Reading an antibody interface on an RNase H type-1 domain protein

The starting design is an antibody Fv whose VH and VL domains sit against helices and an exposed strand of an RNase H type-1 domain-containing protein from Falseniella ignava. All structures and binding outcomes here are computed, and none has been measured.

Target sequence: MIQIYTDAAYHPVQKTAGIGIVIDGAQRYQYQYYLTDVDDNHQTEFAAAIIAMHHLKGIASPIELIQYQSDSQIVIDSIHKRYAKKERYERLLENLLRYIDAYSLFFAKWVSERDNRYADQLARQALHQAKEAIPIDQLCLRFDCDQN

Starting design: VH: QVQLLESGGKLVKPGGSLRLSCAASGFKFRFFGMIWIRQAPGKGLEWISYISLFGGKIIYADSLMGRFTISRDNAKNSLYLQMNSLRTEDTAVYYCARRNNVFIEYPDEPHLDMHWGQGTLVTVSS VL: DIVMTQSPLSLPVTPGEPASISCRSSQSLVPSAGFILLEWYLQKPGQSPQLLIYLLSNRASGVPDRFSGSGSGTDFTLKISRVEAEDAGVYYCMQALAFPYTFGGGTKVEIK

Predicted complex (target, then binder):
């Protein structure tokens, strides 16, 4: 079983976000990213999930049991319902589901902010460090999230 | 309401070809992987093929020996099965189905959903 | 391919009595760590199959609590605590561990 935790730390005035990712299986991986030109917090939570799934492709086989955890209600609900009302979220969901569908067993679980503290810490550190900015409209260019 | 409707099943001679269609409605078709399952007369169920949301992952049962091709058209909400070099043992009812690969551990939501079409009969006989 | 073997092939049952169906897999259905990837389906006469049980013991939406699944990594059981007339049909186990997913040969439950 591979466990994934994601979180985003959104700065509403600067329109930036730090991204924290933990992938924990046979080995433990962690990632941090800094996003710019973001519109809202929900967008950043979807972006964190997409980036995590990008890295998972190089770590897990399709038959591995994957447990994804987030404190973002909208990301968990959107994965479950396969639906998003707003177009920008629908596009992000489409890109996210493209990765998820490769796995035979994928579990999506909501967790409290307390149970997501390490991913939150990584996200806050990334926001503070503000290194190697990725504009949100280049997300799929950098992470290939619209590839088959 | 989720609906899956297969069509194109008919009588075909051995060595012939046939294309099955599955029309989907009541859900966002492009967000779901799709499968074909068949059932020979008086026999059990056989999973035969899978296609991911945009065709990036395609899997076949080894028993097909490269004779069948699964495809989809998300603009038309349609799933297809191209069957070539048909044999008498391919005689079956063919079902399209939608099976979620995602289990949700969210307190008040369902876990796994499975939806089947009505099936379409393919008969391979000389 | 993972072979799924069901017994019995036919199971006549008096209404109101319990029923038990066995399924065995040729290899363990437990991945490296976690859940048992075993599903049960019912095909009623003249209908498409429907999901009853997934992950060994979880009932699908709308499935009555008289249905229960149990087992180990290779030996599985579907129980109906009190059979009703609407339970007639063919029951299939299926493994969801590895492609191709494979079904058992089926168990025909008949109401006497």
């Amino acid at each position: 079983m591979i466990q994934i935790y994601t979180d985003a730390a959104y700065h509403p005035v600067q329109k930036t976000a730090g991204i924290g990712i933990v992938i924990d299986g046979a080995q433990r991986y962690q990632y941090q990213y800094y996003l710019t030109d973001v519109d809202d917090n929900h967008q950043t939570e979807f972006a964190a999930a997409i980036i995590a799934m990008h890295h998972l492709k190089g770590i897990a086989s399709p038959i591995e049991l994957i447990q994804y955890q987030s404190d973002s209600q909208i990301v968990i609900d959107s994965i479950h319902k396969r639906y998003a009302k707003k177009e920008r979220y629908e596009r992000l969901l489409e890109n996210l589901l493209r990765y998820i569908d490769a796995y035979s067993l994928f579990f999506a679980k909501w967790v409290s902010e307390r149970d997501n503290r390490y991913a939150d810490q990584l996200a806050r550190q990334a926001l503070h460090q503000a290194k190697e900015a990725i504009p949100i409209d280049q997300l799929c260019l950098r992470f290939d999230c619209d590839q088959n | 309401q989720v609906q899956l409707l297969e069509s194109g099943g008919k009588l075909v001679k051995p060595g012939g070809s046939l294309r099955l269609s599955c029309a989907a409605s009541g859900f966002k078709f492009r967000f779901f992987g799709m499968i074909w399952i068949r059932q020979a007369p008086g026999k059990g169920l056989e999973w035969i093929s899978y296609i991911s949301l945009f065709g990036g992952k395609i899997i076949y049962a080894d028993s097909l020996m490269g004779r069948f091709t699964i495809s989809r058209d998300n603009a038309k909400n349609s799933l297809y099965l191209q069957m070539n070099s048909l044999r008498t043992e391919d005689t079956a009812v063919y079902y399209c189905a939608r099976r979620n690969n995602v289990f949700i551990e969210y307190p008040d939501e369902p876990h796994l959903d499975m939806h089947w079409g009505q099936g379409t009969l393919v008969t391979v006989s000389s | 391919d993972i072979v799924m073997t069901q017994s019995p092939l036919s199971l006549p049952v008096t209404p109101g009595e319990p029923a038990s169906i066995s399924c065995r897999s040729s290899q363990s259905l437990v991945p490296s760590a976690g859940f048992i990837l075993l599903e049960w389906y019912l095909q009623k006469p003249g209908q498409s199959p429907q999901l009853l049980i997934y992950l060994l013991s979880n009932r699908a939406s709308g499935v009555p609590d008289r249905f229960s699944g149990s087992g180990s990594g290779t030996d599985f059981t579907l129980k109906i605590s009190r059979v009703e007339a609407e339970d007639a049909g063919v029951y299939y186990c299926m493994q969801a561990l590895a492609f191709p997913y494979t079904f058992g040969g089926g168990t025909k439950v008949e109401i006497k």

Numbering runs sequentially along each chain rather than by an antibody scheme. Antibody residues are marked VH or VL, and unmarked residues belong to the target.

CDR-H1 and CDR-H2 face a target helix bearing Glu90, Glu94, Leu97, Arg98 and Asp101. CDR-H3 pairs backbone to backbone with the target strand at Phe106 and Ala108, while VL rests against Leu65, Leu105 and Phe107. Each round is compared with the baseline, the best design so far.

Round 1 makes VH Leu53Arg in CDR-H2, where the leucine packs against target Leu97 and Asp101. Does a positive charge suit this spot?

Prediction: The substitution is predicted to be strongly damaging, and no reliable bound arrangement emerges. Although Asp101 could pair with arginine, the likely problem is losing nonpolar cover for Leu97 while placing a charge near Arg98.

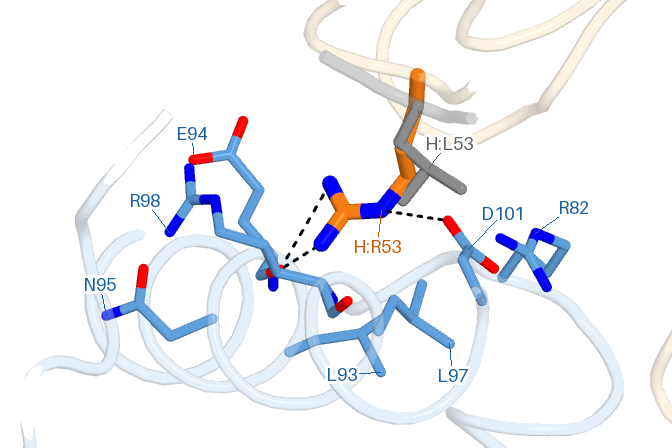
VH Leu53Arg near target Leu97, Arg98 and Asp101, with the old side chain gray, the new one orange and target residues blue. Each close-up shows one of several predicted models, with close polar atoms joined by dashes; the text counts only contacts that most of the models share.

Round 2 tries VH Glu105Asp in CDR-H3. The glutamate hydrogen-bonds to target Gln67, lies against Phe107 and Lys109, and pairs its backbone with Ala108. Can a shorter acid do the same job?

Prediction: Shortening is predicted to be damaging. Aspartate only grazes Ala108, and VL Leu55 loses contact with Phe107. The charge is unchanged, so reach probably matters here.

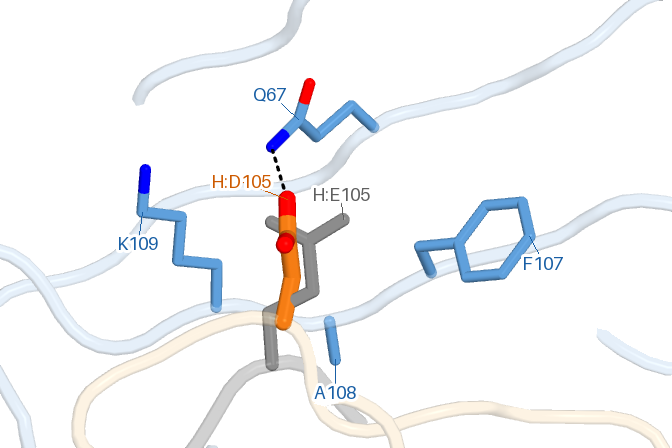
VH Glu105Asp with target Gln67, Phe107, Ala108 and Lys109.

In round 3, VH Lys57Arg replaces a CDR-H2 lysine that hydrogen-bonds to the backbone of target Ala102. What follows from exchanging one base for another?

Prediction: Arginine is predicted to be advantageous and enters the baseline. It keeps the Ala102 bond and adds one to Ser104, plausibly because its guanidinium group can donate in several directions. VH Ser52 also gains a bond to Asp101, though some packing elsewhere is lost.

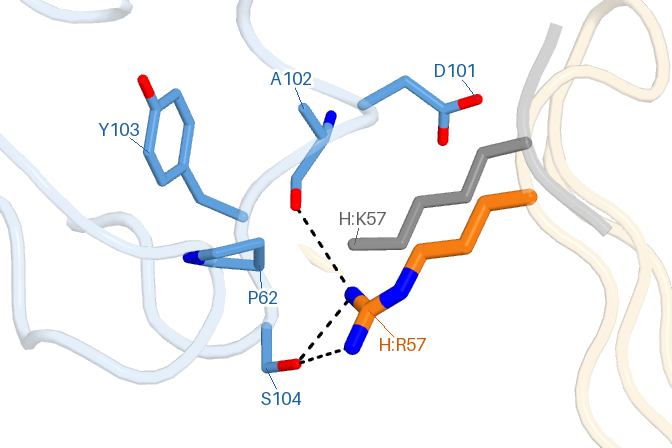
VH Lys57Arg beside target Ala102 and Ser104.

Round 4 turns to CDR-L1 with VL Phe35Ala. The phenylalanine rests against target Phe107. Is a methyl group enough?

Prediction: Removing the ring is predicted to be damaging. Alanine still touches Phe107, but presumably covers too little of this hydrophobic surface.

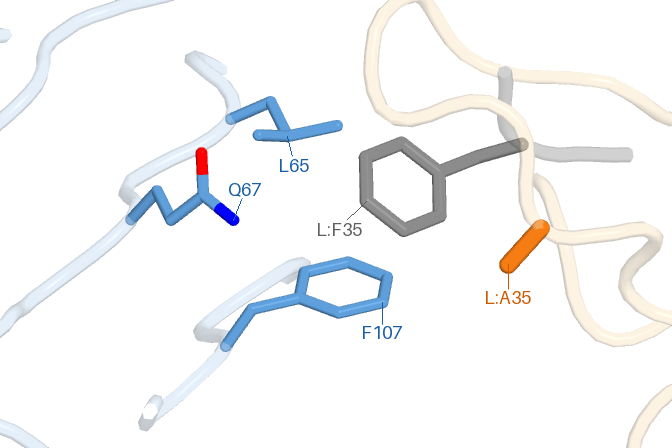
VL Phe35Ala with target Leu65 and Phe107.

Round 5 introduces VH Arg30Tyr in CDR-H1, where arginine forms salt bridges with target Glu90 and Glu94. How does a neutral, polar ring compare?

Prediction: A strongly damaging effect is predicted. Tyrosine hydrogen-bonds to Glu90 and packs against Glu94, but the salt bridges are gone. This acidic patch appears to call for a positive charge.

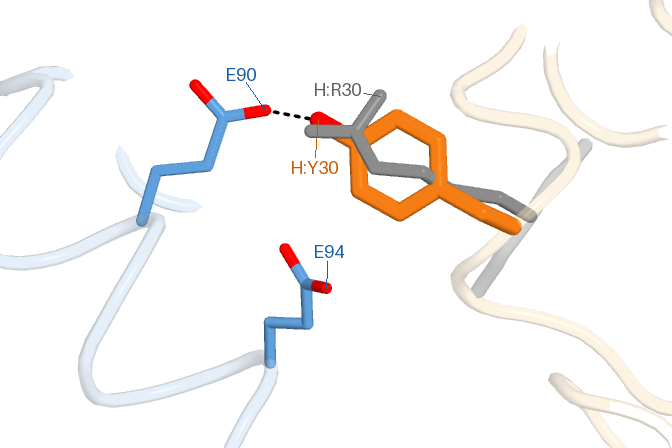
VH Arg30Tyr facing target Glu90 and Glu94.

Round 6 combines VH Phe54Tyr and VH Phe103Tyr. The first ring lies against target Glu94 and Arg98. The second lies against Phe107, with its backbone bonded to Phe106 and Ala108. What do the added hydroxyls do?

Prediction: Together they are predicted to be advantageous, and both are carried forward. VH Tyr54 keeps its packing and adds a hydrogen bond to Glu94, while VH Tyr103 keeps the same contacts as before. VL Ser32 also gains a bond to the Met1 backbone. The Glu94 bond is a plausible contributor, but neither substitution is tested alone.

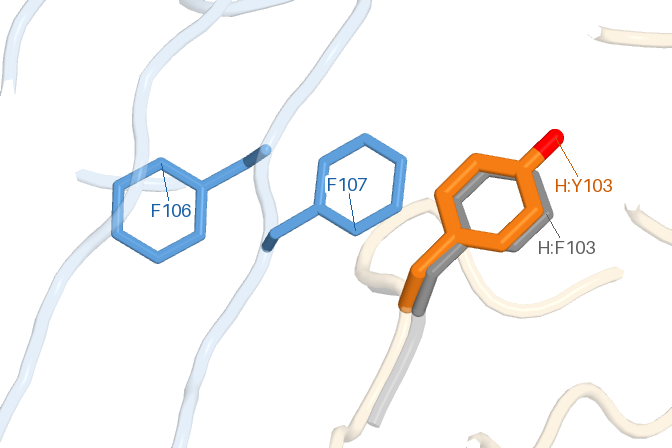
VH Phe103Tyr beside target Phe106 and Phe107.

Round 7 pairs VH Phe31Tyr with the reversal VH Tyr103Phe. VH Phe31 nestles among target Arg82, Glu90, Glu94 and Leu97, with a backbone bond to Arg82, while VH Tyr103 lies along the strand at Phe107. What happens when one ring gains a hydroxyl and the other loses it?

Prediction: The pair is predicted to be strongly damaging. VH Tyr31 trades packing on Glu90 for a hydrogen bond, and VH Phe103 keeps the strand contacts, but other CDR-H3 residues lose packing on Ile79, Phe107 and Trp110. The blame cannot be assigned to either substitution alone.

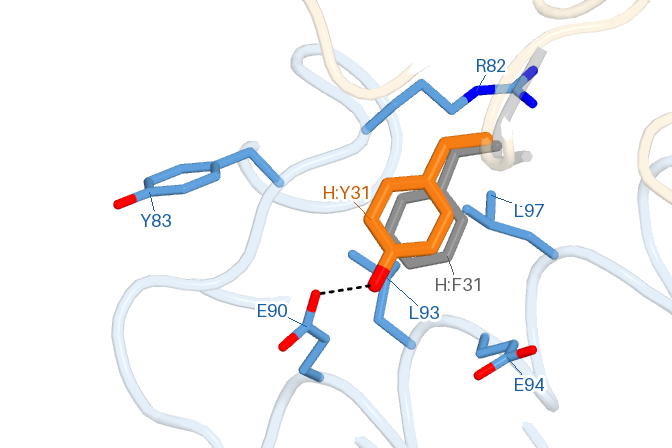
VH Phe31Tyr among target Arg82, Glu90, Glu94 and Leu97.

Round 8 makes VH Pro107Ile, changing a CDR-H3 proline that touches target Trp110. Will another nonpolar residue serve?

Prediction: Isoleucine is predicted to be damaging. It still touches Trp110, so the contacts offer no explanation. Proline's rigidity may help to shape the loop.

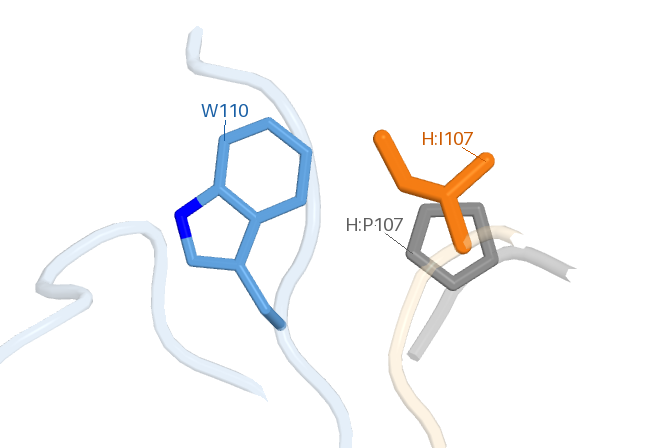
VH Pro107Ile next to target Trp110.

Round 9 tests VH Phe31Trp, again where phenylalanine sits among target Arg82, Glu90, Glu94 and Leu97. How does this site take a larger ring?

Prediction: The larger ring is predicted to be damaging. Tryptophan keeps those contacts and adds Tyr83 and Leu93, while VH Lys28 loses its packing on Tyr83 and VH Glu105 its packing on Phe107. The site may best fit a phenylalanine-sized ring, which would also be consistent with round 7.

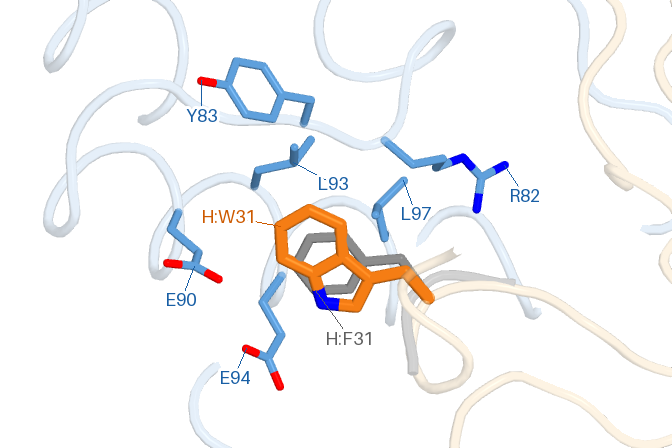
VH Phe31Trp among target Arg82, Tyr83, Leu93 and Leu97.

Round 10 brings VH Gly56Glu to CDR-H2, where glycine has no consistent contact with the target. What does an acidic side chain do here?

Prediction: Glutamate is predicted to be advantageous and joins the baseline. It forms a salt bridge with target Arg98, which probably outweighs the loss of hydrogen bonds from VH Tyr50 and the VH Leu53 backbone to Asp101.

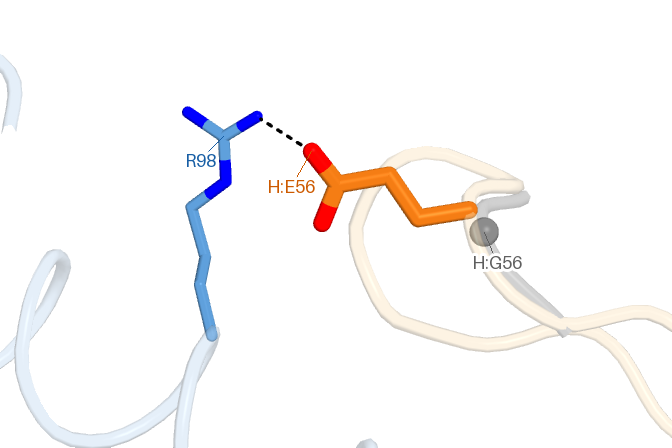
VH Gly56Glu near target Arg98.

Round 11 places an acid in CDR-L1 with VL Ala33Glu. The alanine touches target Met1 and Leu65. How does charge fare at this position?

Prediction: It is predicted to be tolerated, with no clear change, so the baseline stands. Glutamate makes no lasting contact, and VL Ser32 loses its bond to Met1, while VL Pro31 picks up Leu105. The lost contacts seem to contribute little.

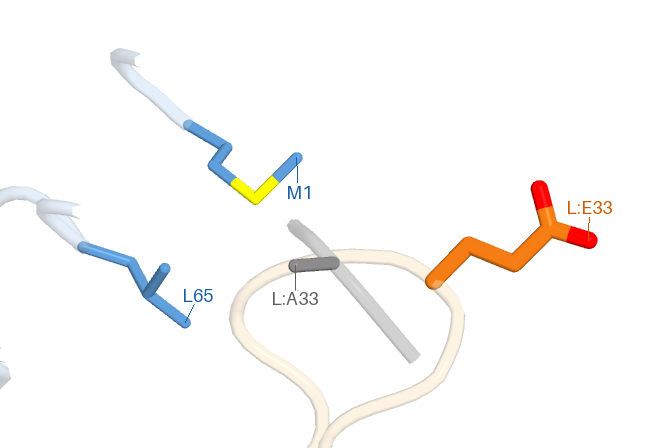
VL Ala33Glu with target Met1 and Leu65.

Round 12 tries VL Pro31Ala in the same loop, where proline lies against target Leu65. Does this proline matter?

Prediction: Alanine is predicted to be tolerated, scarcely differing from the baseline, which is retained. It only brushes Leu65 and Leu105, suggesting that the proline's packing is dispensable.

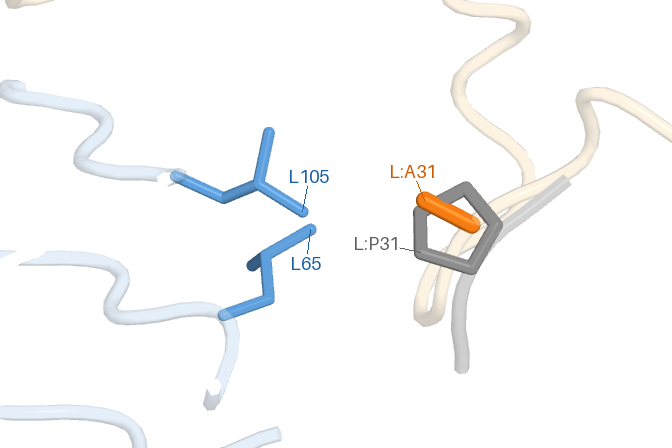
VL Pro31Ala near target Leu65 and Leu105.

In round 13, VH Phe32Asn replaces a CDR-H1 ring that leans on target Arg82. Can a small polar residue stand in?

Prediction: The exchange is predicted to be tolerated, without gain, and is not adopted. Asparagine still meets Arg82, so a ring seems unnecessary. VH Arg30 loses its salt bridge to Glu94 but keeps the one to Glu90, which may suffice.

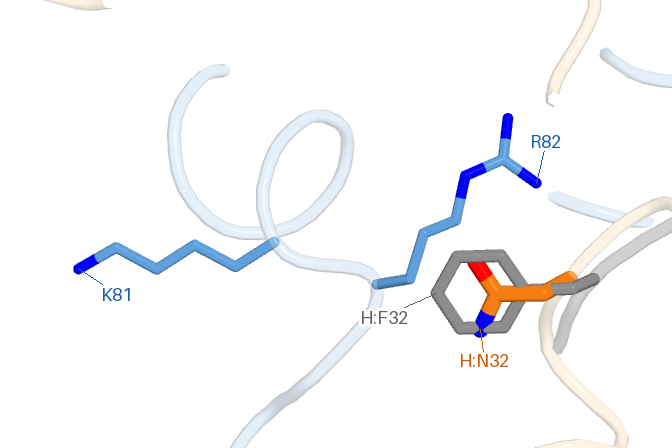
VH Phe32Asn beside target Lys81 and Arg82.

Round 14 makes VL Phe99Tyr in CDR-L3, where the ring contacts target Ser104. What is the effect of a hydroxyl near that serine?

Prediction: Tyrosine is predicted to be tolerated and essentially neutral, leaving the baseline in place. It only skims Ser104 and forms no hydrogen bond with the target, so the hydroxyl apparently adds little.

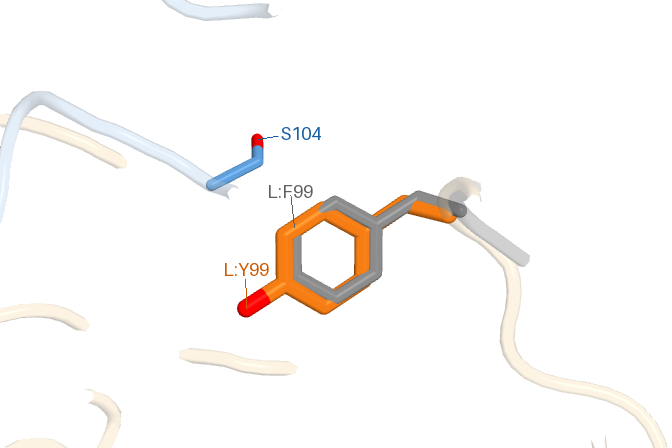
VL Phe99Tyr near target Ser104.

Round 15 tests VH Tyr103Ser. The tyrosine packs against target Phe107, and its backbone pairs with Phe106 and Ala108. What happens with a hydroxyl but no ring?

Prediction: Serine is predicted to be strongly damaging. It has no stable target contact, and the disruption spreads: VH Val102 leaves Phe106, VH Ile104 shifts from His80 to Phe107, and VH Glu105 loses its backbone pairing with Ala108. The ring probably holds the loop in register along the strand.

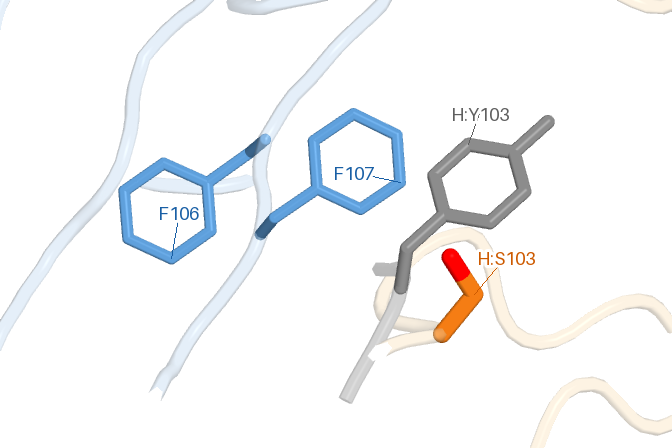
VH Tyr103Ser beside target Phe106 and Phe107.

Round 16 combines VH Ile104Val and VL Phe35Ile, whose original residues touch target His80 and Phe107, respectively. How do smaller, branched side chains perform?

Prediction: The combination is predicted to be tolerated, about level with the baseline, and is not kept. Valine touches Ile79 and His80, and isoleucine retains Phe107, though VH Asn100 loses its bonds to His80 and Arg82. Taken with round 4, this suggests that VL position 35 needs hydrophobic bulk more than aromaticity.

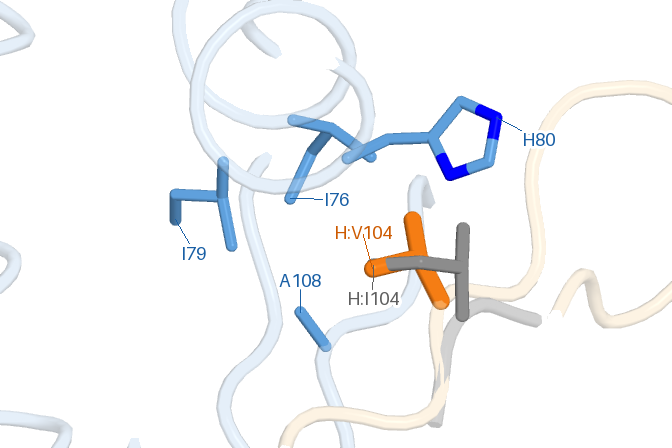
VH Ile104Val among target Ile76, Ile79 and His80.

Round 17 pairs VH Ile104Val with VL Pro31Ala, trimming residues that rest on target His80 and Leu65, respectively. What is their combined effect?

Prediction: Again the pair is predicted to be tolerated, with no appreciable shift, and the baseline stays. Valine keeps His80, and alanine has only glancing contact with Leu65. Since VL Pro31Ala is neutral alone, the valine is probably near neutral too.

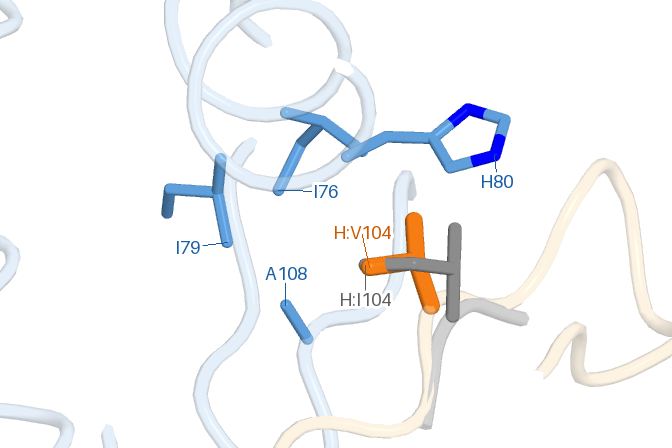
VH Ile104Val with target Ile79, His80 and Ala108.

The best design overall is the round 10 baseline, carrying VH Phe54Tyr, Gly56Glu, Lys57Arg and Phe103Tyr, with VL unchanged. Its interface is modelled with confidence, and its predicted binding is far better than that of the start.

Final design: VH: QVQLLESGGKLVKPGGSLRLSCAASGFKFRFFGMIWIRQAPGKGLEWISYISLYGERIIYADSLMGRFTISRDNAKNSLYLQMNSLRTEDTAVYYCARRNNVYIEYPDEPHLDMHWGQGTLVTVSS VL: DIVMTQSPLSLPVTPGEPASISCRSSQSLVPSAGFILLEWYLQKPGQSPQLLIYLLSNRASGVPDRFSGSGSGTDFTLKISRVEAEDAGVYYCMQALAFPYTFGGGTKVEIK

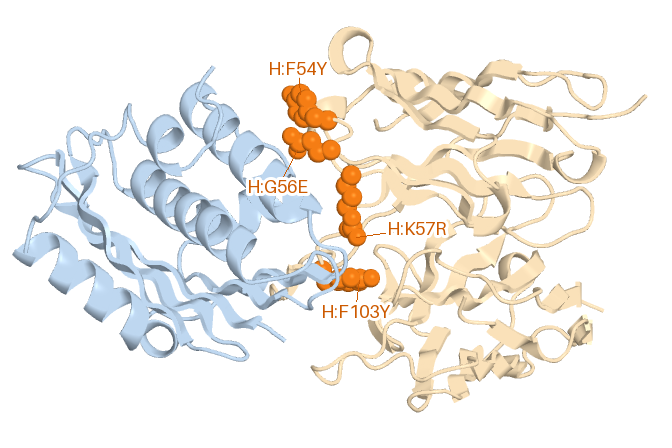
The whole final complex, with the target pale blue, the antibody pale orange and side chains that differ from the start as orange spheres.

Along the target strand, the predictions favor backbone pairing with Phe106 and Ala108, supported by an aromatic ring at VH 103, a glutamate long enough to reach Gln67 at VH 105, and proline at VH 107. Target Phe107 also prefers a substantial hydrophobic partner at VL 35.

Along the helix, they favor matching each patch in turn: arginine at VH 30 for Glu90 and Glu94, phenylalanine at VH 31 and leucine at VH 53 for Leu97, glutamate at VH 56 for Arg98, and arginine at VH 57 for Ala102 and Ser104. Tyrosines at VH 54 and 103 are favored as a pair. VH 32 and 104 and VL 31, 33 and 99 accept the alternatives tried, without predicted benefit.

The changes to avoid are small side chains at VH 103 or VL 35, a shorter acid at VH 105, arginine at VH 53, loss of charge at VH 30 and a larger ring at VH 31. For this target, the predictions reward a side chain's fit in size and charge more than extra contacts alone.